Designing a minibinder against a Halobacillus WYL domain protein

The binder covers a stretch of β-strands on a WYL domain-containing protein from Halobacillus, together with the neighbouring N-terminal helix. This surface displays leucine, isoleucine, methionine and phenylalanine side chains among polar groups, several of them acidic.

The target sequence is: MSDLMVRAKEEKAKIEIIYMSGQGTLTQRMIRVIAIRDTYILAYCFNRKEVRAFHTENILSAFPITNSRGVGA

The starting binder, 77 residues long, is: GPSDSAEERELLRIVVPVIRRQIRIIKRARRLSRSDVRFIKRQNRRLLRFFERKFPPDDPDVIALKREFRRLMALLQ

Predicted complex (target, then binder):
């Protein structure tokens, strides 16, 4: 598991991911990481308003949405 | 199918600015761990391969994606 996800969880950051589903489609999701496991993360998915499991190998892009606690300037 | 292709086109257009933002954030970051670098490289390669399999190489959106991908890889060495 990359240090990026650990830091996102610790900072309670909202992150944007590009996720490959089991059917081979890509989706864009906004999530907040709740827990990190060996092969998946549990995260609140803002798009679906529910907690979901995301397999780590299927997360193709993951970056914070400039929500480092509002330091915009 | 064609409906899948339309949804994938919309996603491709979203991914290009996401990578562009990624580059800007990384350029301003002082530090990325080696594991973060490996993860970003690997996953972005898979993302590029996904769209390269589904769209022709001369597609303008694919060309833009490849350009941003090359910029990202150069930044990460």
């Amino acid at each position: 598991m990359s240090d990026l996800m650990v830091r996102a969880k610790e900072e309670k950051a909202k992150i944007e991911i590009i996720y490959m589903s089991g059917q081979g489609t890509l989706t864009q999701r906004m999530i907040r990481v709740i827990a990190i496991r060996d092969t998946y993360i549990l995260a609140y998915c803002f798009n679906r308003k529910e907690v979901r499991a995301f397999h780590t190998e299927n997360i193709l892009s993951a970056f914070p949405i400039t929500n480092s606690r509002g330091v915009g300037a | 199918g064609p409906s899948d292709s339309a949804e994938e086109r919309e996603l491709l257009r979203i991914v290009v600015p996401v990578i562009r933002r990624q580059i800007r954030i990384i350029k301003r970051a002082r530090r990325l761990s080696r594991s973060d670098v490996r993860f970003i490289k690997r996953q972005n390669r898979r993302l590029l391969r996904f769209f390269e399999r589904k769209f022709p190489p001369d597609d303008p959106d694919v060309i833009a994606l490849k350009r941003e991908f090359r910029r990202l890889m150069a930044l990460l060495q």

The binder's first helix runs past target Leu26, Ile18, Glu16 and Phe63, and its second returns past target Asp3, Glu57, Leu60 and Met20. Every structure and outcome here comes from computer prediction, with nothing measured.

Each design is built on the best so far, called the reference, and compared with it. Substitutions are always in the binder and carry forward only when a design becomes the reference.

Q: What happens with isoleucine in place of Gln22, asparagine in place of Asp36 and tyrosine in place of Arg42?

A: Predicted affinity decreases. Originally, Gln22 hydrogen-bonds to target Ser61, while Asp36 and Arg42 form salt bridges with target Arg7 and Glu57. Losing these may matter, but the new complex is too uncertain to interpret.

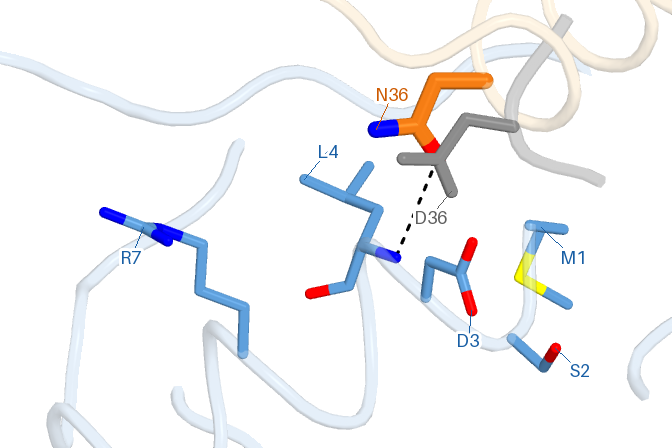
Asparagine (orange) in place of Asp36 (gray), with target residues including Asp3, Leu4 and Arg7 in blue. Only one of the repeated predictions is pictured each time, with dashes for its possible hydrogen bonds; the text follows the consensus of the predictions, so the two can differ.

Q: What about histidine in place of Gln22 and tryptophan in place of Phe39, one on each helix?

A: The pair is predicted to stabilize the complex greatly, and this design becomes the reference. His22 keeps the hydrogen bond to target Ser61 and adds one to target Glu16, as suits a ring with two nitrogens. Where Phe39 touches target Ser2, the larger Trp39 reaches target Met1, Ile59 and Ala62. Either or both may be responsible.

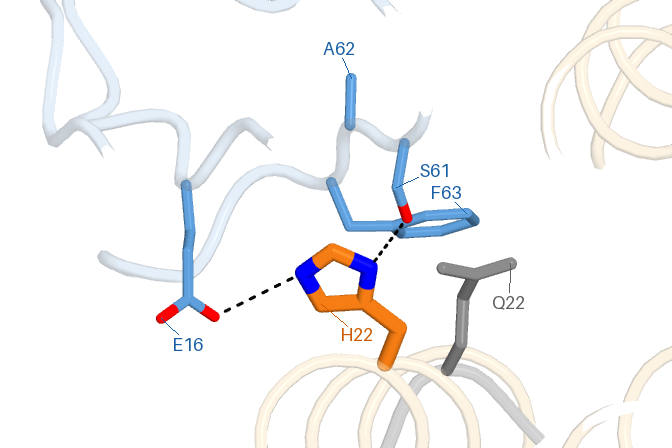
Histidine in place of Gln22, with target Glu16, Ser61 and Phe63.

Q: In the loop between these helices, what do tryptophan in place of Arg30 and leucine in place of Arg31 do?

A: They are predicted to be neutral. The arginines contribute little contact. Trp30 now lies against target Arg7, Ala8 and Pro64, and the Leu31 backbone hydrogen-bonds to target Arg7, without evident benefit.

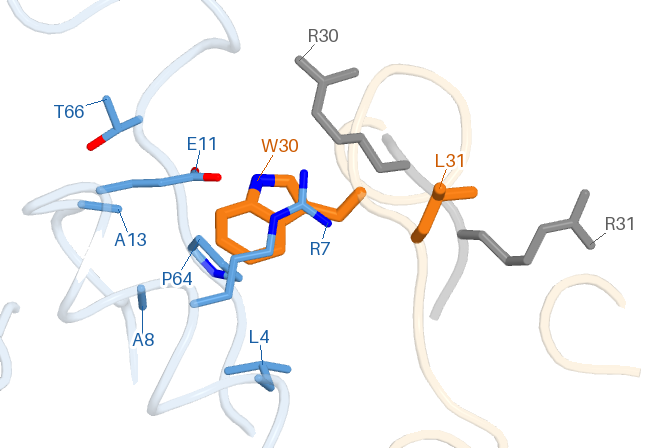
Tryptophan and leucine in place of Arg30 and Arg31, with target Arg7 and Pro64.

Q: How does the first helix take methionine in place of Ile14 and isoleucine in place of Val16?

A: Predicted affinity increases, giving a new reference. Ile14 meets only target Gln28, whereas the longer, flexible methionine also covers target Ile18 and Thr27. Position 16 has no lasting contact either way, so methionine is the likelier cause, though it is not tested alone.

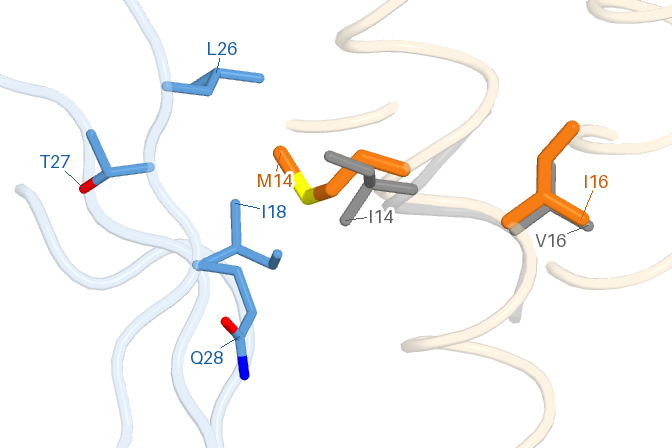
Methionine and isoleucine in place of Ile14 and Val16, with target Ile18, Thr27 and Gln28.

Q: What follows from isoleucine in place of Ser3, aspartate in place of Ala29 and methionine in place of Ile40?

A: Predicted affinity is essentially unchanged. The two loop positions stay clear of the target, and Met40 rests on target Phe63 as isoleucine does.

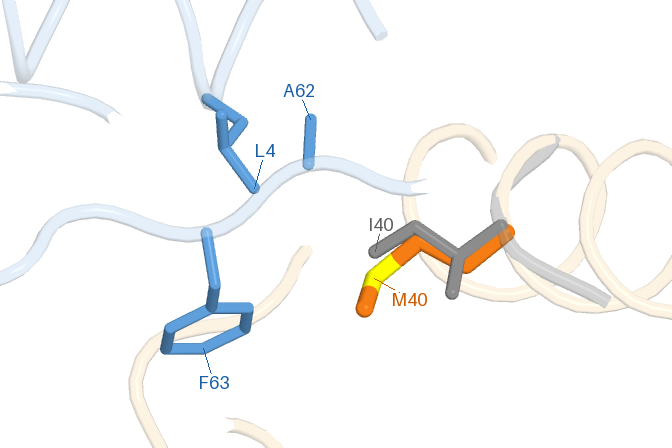
Methionine in place of Ile40, with target Leu4 and Phe63.

Q: And glutamate in place of Arg46 with valine in place of Leu47, on the second helix?

A: This is predicted to be severely damaging, and no reliable binding arrangement emerges. Both original residues lean on target Leu60, and Arg46 pairs with target Glu57. Charge repulsion and a shorter hydrophobic side chain are plausible causes.

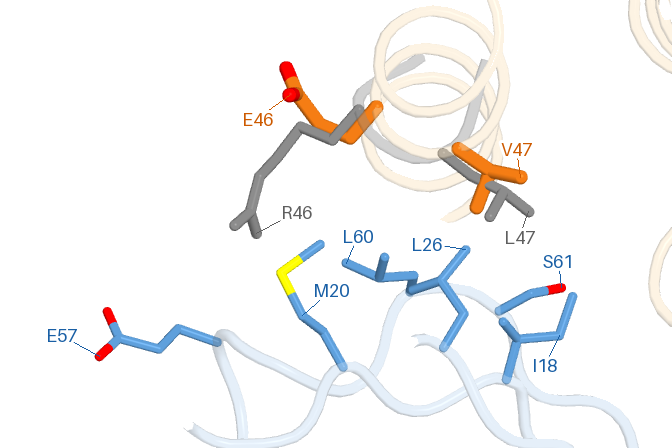
Glutamate and valine in place of Arg46 and Leu47, with target Glu57 and Leu60.

Q: What comes of glutamate in place of Leu11, glycine in place of Ile25 and aspartate in place of Ala29?

A: The combination is predicted to be beneficial and becomes the reference. Binder Glu11 keeps leucine's contact with target Leu26 and adds a hydrogen bond to its backbone. That may outweigh losing Ile25's packing against target Phe63 and Ile65; Gly25 and Asp29 merely graze the phenylalanine.

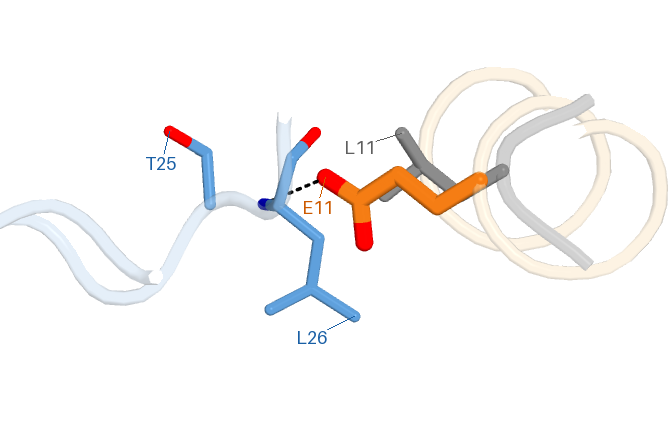
Glutamate in place of Leu11, with target Thr25 and Leu26.

Q: What if we put glycine in place of Arg21, lysine in place of Arg28 and asparagine in place of Phe50?

A: These are predicted to be tolerated, without gain. Arg21's salt bridge to target Glu16 disappears, as does most of Phe50's contact with target Met20 and Leu26, suggesting that neither is essential. Position 28 stays off the interface.

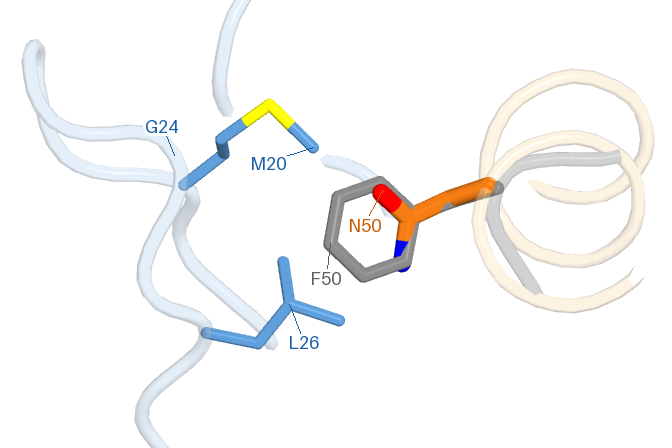
Asparagine in place of Phe50, with target Met20 and Leu26.

Q: How about tyrosine in place of His22, aspartate in place of Ser35 and threonine in place of Phe50?

A: By the model, this design is far less likely to bind. Tyr22 bonds to the backbone of target Ala62 but loses histidine's bonds to target Glu16 and Ser61, probably a poor trade. Asp35 also drops serine's bond to target Asp3, and Thr50 loses touch with the target.

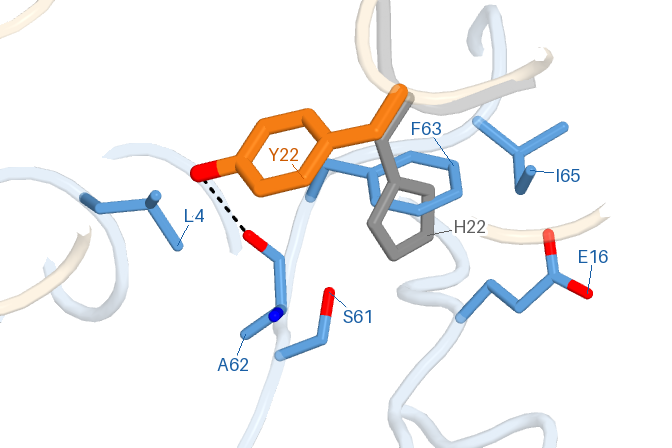
Tyrosine in place of His22, with target Glu16, Ser61 and Ala62.

Q: What do methionine in place of Val18 and lysine in place of Arg28 bring?

A: Predicted affinity decreases sharply. Met18 exchanges valine's contact with target Gln28 for target Ile17, while Met14 leaves target Ile18 and His22 loses its bond to the target Glu16 backbone. Lys28 makes no steady contact and appears in an earlier neutral design, so crowding by methionine seems likely.

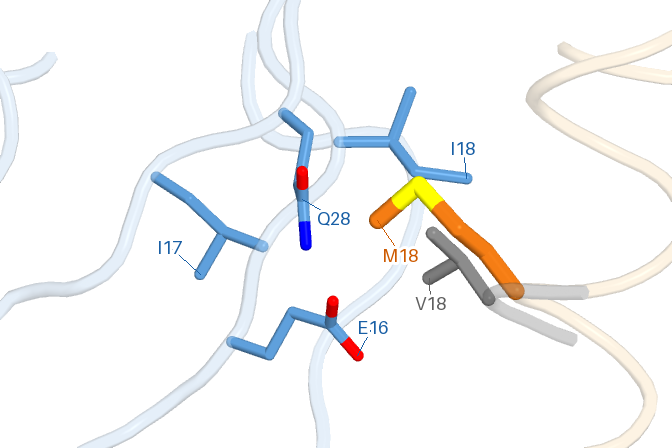
Methionine in place of Val18, with target Glu16, Ile17 and Ile18.

Q: What about glutamine in place of Met14, valine in place of Arg21 and asparagine in place of Leu47?

A: They are predicted to destabilize the complex greatly, leaving the binder's placement uncertain. Arg21's salt bridge already looks dispensable, so suspicion falls on making two hydrophobic contacts polar: Met14 on target Ile18 and Leu26, and Leu47 on target Leu60.

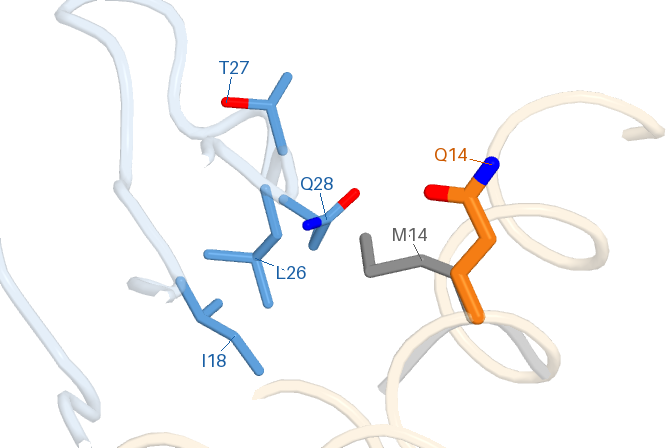
Glutamine in place of Met14, with target Ile18, Leu26 and Gln28.

Q: How do asparagine in place of Val18 and glutamine in place of Phe50 fare?

A: They are predicted to be deleterious. Unlike valine, Asn18 hydrogen-bonds to target Glu16 and Ser61, but His22 loses its bonds to that glutamate, suggesting competition for one partner. Gln50 only brushes the patch that phenylalanine covers.

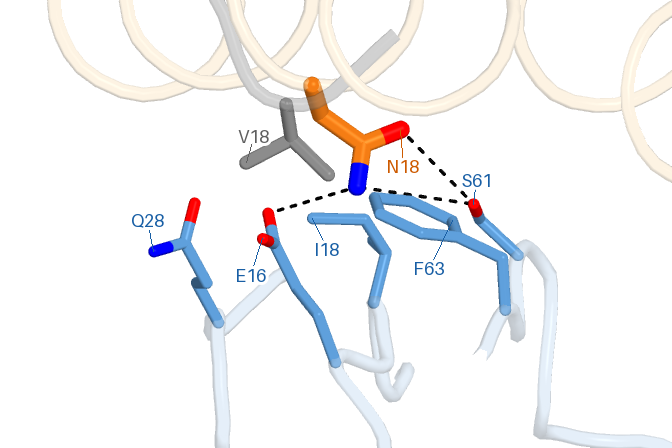
Asparagine in place of Val18, with target Glu16 and Ser61.

Q: What happens with valine in place of Ile19 and glycine in place of Arg31?

A: The pair is predicted to be neutral. Ile19 has only a glancing contact to lose. Gly31 gives up a hydrogen bond to target Arg7 and a salt bridge to target Glu11, perhaps offset by removing a positive charge beside that arginine.

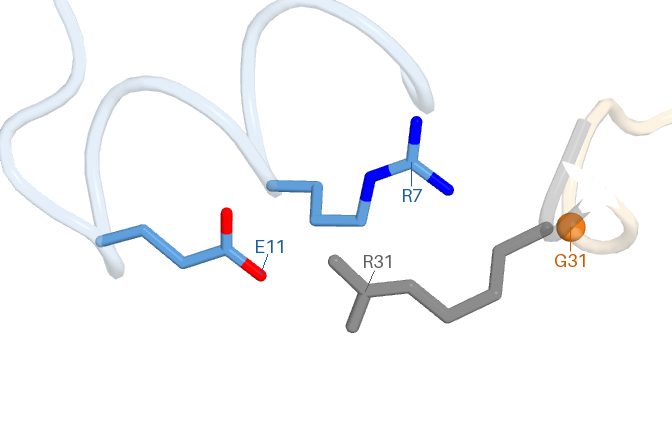
Glycine in place of Arg31, with target Arg7 and Glu11.

Q: And tyrosine in place of Val15 with histidine in place of Asp36?

A: These are predicted to be strongly deleterious. Tyr15 meets target Leu26 instead of target Ile18, which Met14 also leaves. His36 still touches target Leu4 but lacks aspartate's bonds to the backbone of target Met1 and Leu4. Either disturbance could contribute.

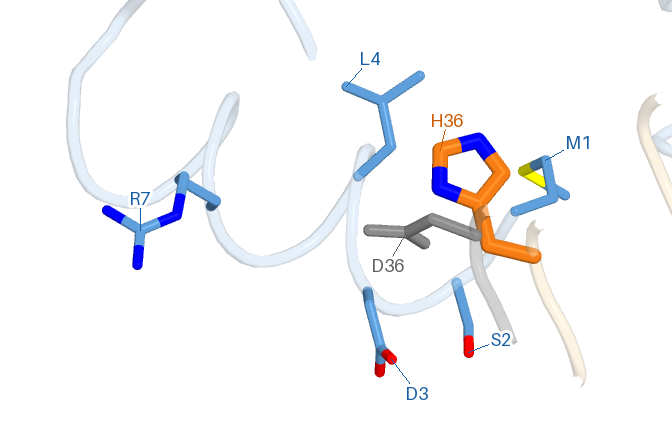
Histidine in place of Asp36, with target Met1 and Leu4.

Q: What results from leucine in place of Glu11, tryptophan in place of Asp36 and phenylalanine in place of Leu47?

A: Binding is much less likely, by the model. All three touch the target, with Phe47 still on target Leu60, but positions 11 and 36 no longer hydrogen-bond to its backbone. Trp39 loses target Ala62 and Arg46 loses target Leu60, possibly displaced by the larger rings.

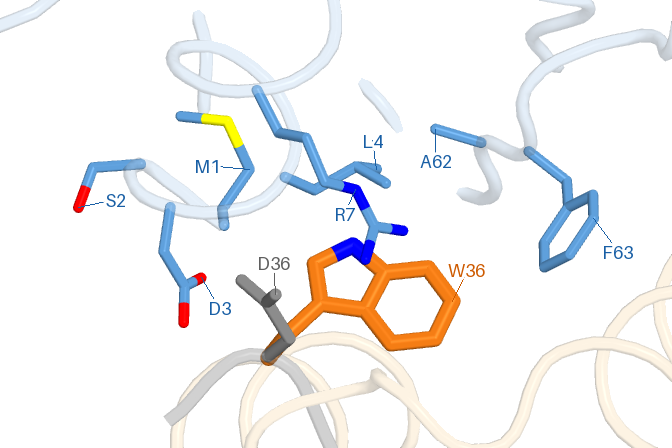
Tryptophan in place of Asp36, with target Met1, Leu4 and Ala62.

Q: What about glutamate in place of Ile26 and serine in place of Asp36?

A: They are predicted to destabilize the complex. Glu26 stays against target Phe63, where a charge is probably less suitable than isoleucine. Ser36 keeps the bond to target Leu4 and exchanges the one to target Met1 for target Asp3.

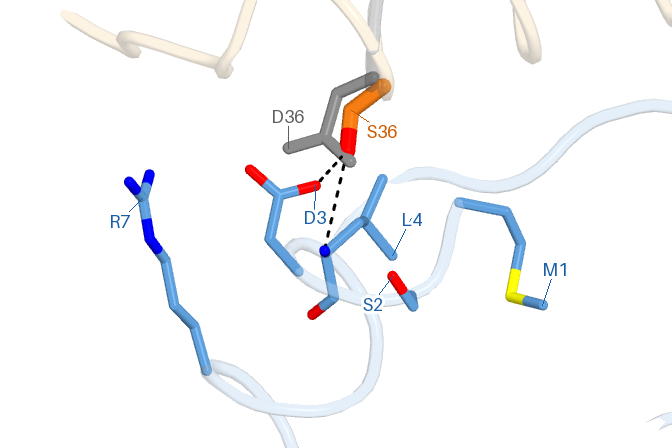
Serine in place of Asp36, with target Asp3 and Leu4.

Q: How does the second helix take tyrosine in place of Trp39 and glycine in place of Arg46?

A: Predicted affinity decreases. Tyr39 touches target Ser2 instead of tryptophan's hydrophobic partners, and Gly46 abandons target Glu57 and Leu60. Both losses may count, and glycine may also loosen the helix.

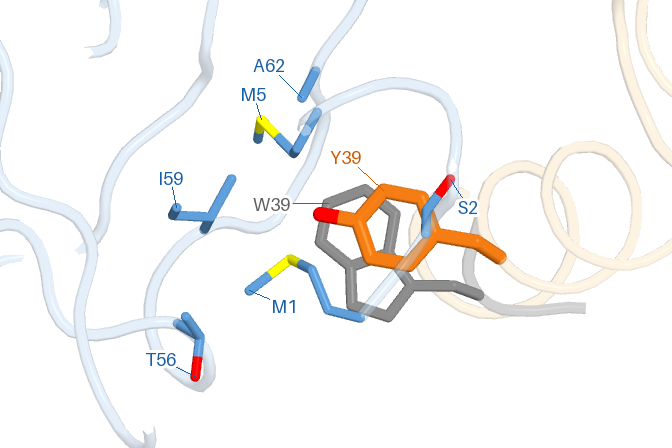
Tyrosine in place of Trp39, with target Met1, Ser2 and Ile59.

Q: What follows from methionine in place of Glu11, leucine in place of Val18 and glutamine in place of Ile40?

A: The set is predicted to be damaging. Gln40 turns a marginal contact into a bond to the target Ala62 backbone, but Met11 loses the bond to target Leu26 and Leu18 loses target Gln28. Met14 and His22 shed contacts too, again suggesting crowding at position 18.

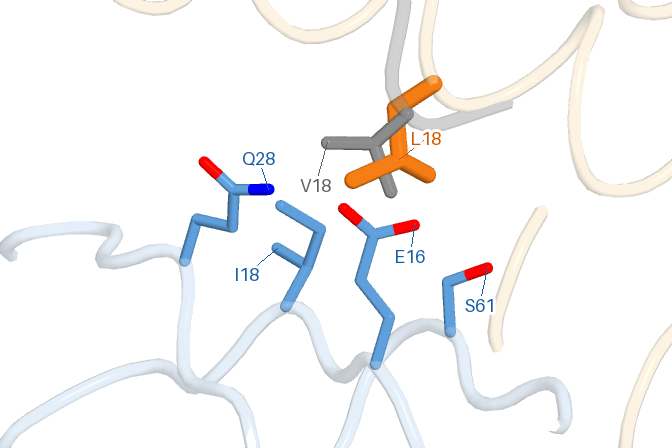
Leucine in place of Val18, with target Glu16, Ile18 and Gln28.

Q: What do lysine in place of Ser35, phenylalanine in place of Asp36 and arginine in place of Phe50 do?

A: They are predicted to be tolerated, with no advantage. Hydrogen bonds to the target's N-terminus vanish, but Phe36 lies against target Leu4 and Phe63, and Arg50 keeps target Met20 while bonding to the target Gly24 backbone. Gains and losses may cancel.

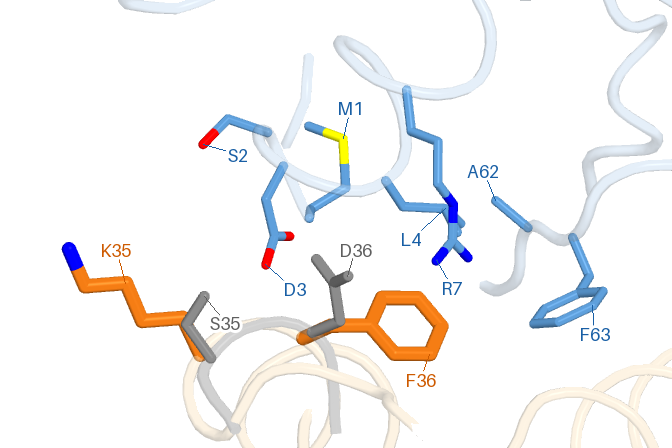
Lysine and phenylalanine in place of Ser35 and Asp36, with target Asp3, Leu4 and Phe63.

The best design overall is the standing reference, which carries Glu11, Met14, Ile16, His22, Gly25, Asp29 and Trp39. By the model, it is far more likely to bind than the starting design, and its interface is predicted with confidence.

Its sequence is: GPSDSAEEREELRMVIPVIRRHIRGIKRDRRLSRSDVRWIKRQNRRLLRFFERKFPPDDPDVIALKREFRRLMALLQ

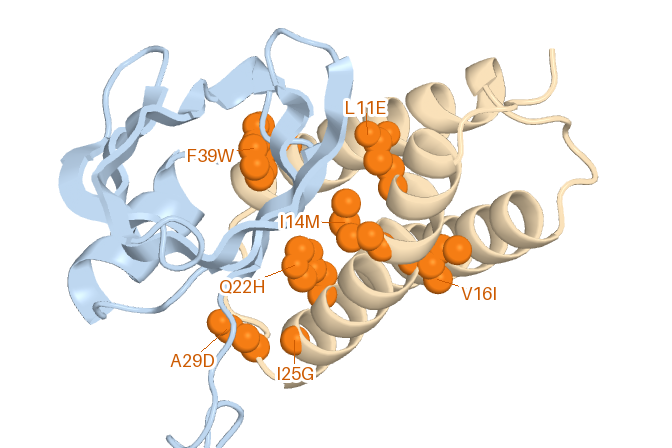
The whole final complex, with the target pale blue, the binder pale orange and side chains that differ from the start as orange spheres.

What, then, does this target want? Because substitutions arrive in groups, each preference is an inference. On the first helix, the predictions favor histidine at 22 to bridge target Glu16 and Ser61, glutamate at 11 to reach the target Leu26 backbone, and methionine at 14 with compact valines at 15 and 18 around target Ile18. They also favor keeping Ile26 against target Phe63. On the second helix, they favor tryptophan at 39 against target Met1, Ile59 and Ala62, arginine at 46 beside target Glu57, and leucine at 47 on target Leu60.

Binder positions 21, 31 and 50 appear more forgiving. Aspartate is the safer choice at 36, where only phenylalanine appears in a design without predicted loss. The predictions argue against larger or polar side chains at 18, tyrosine at 15, 22 or 39, glutamate or glycine at 46, and smaller, polar or aromatic replacements at 47.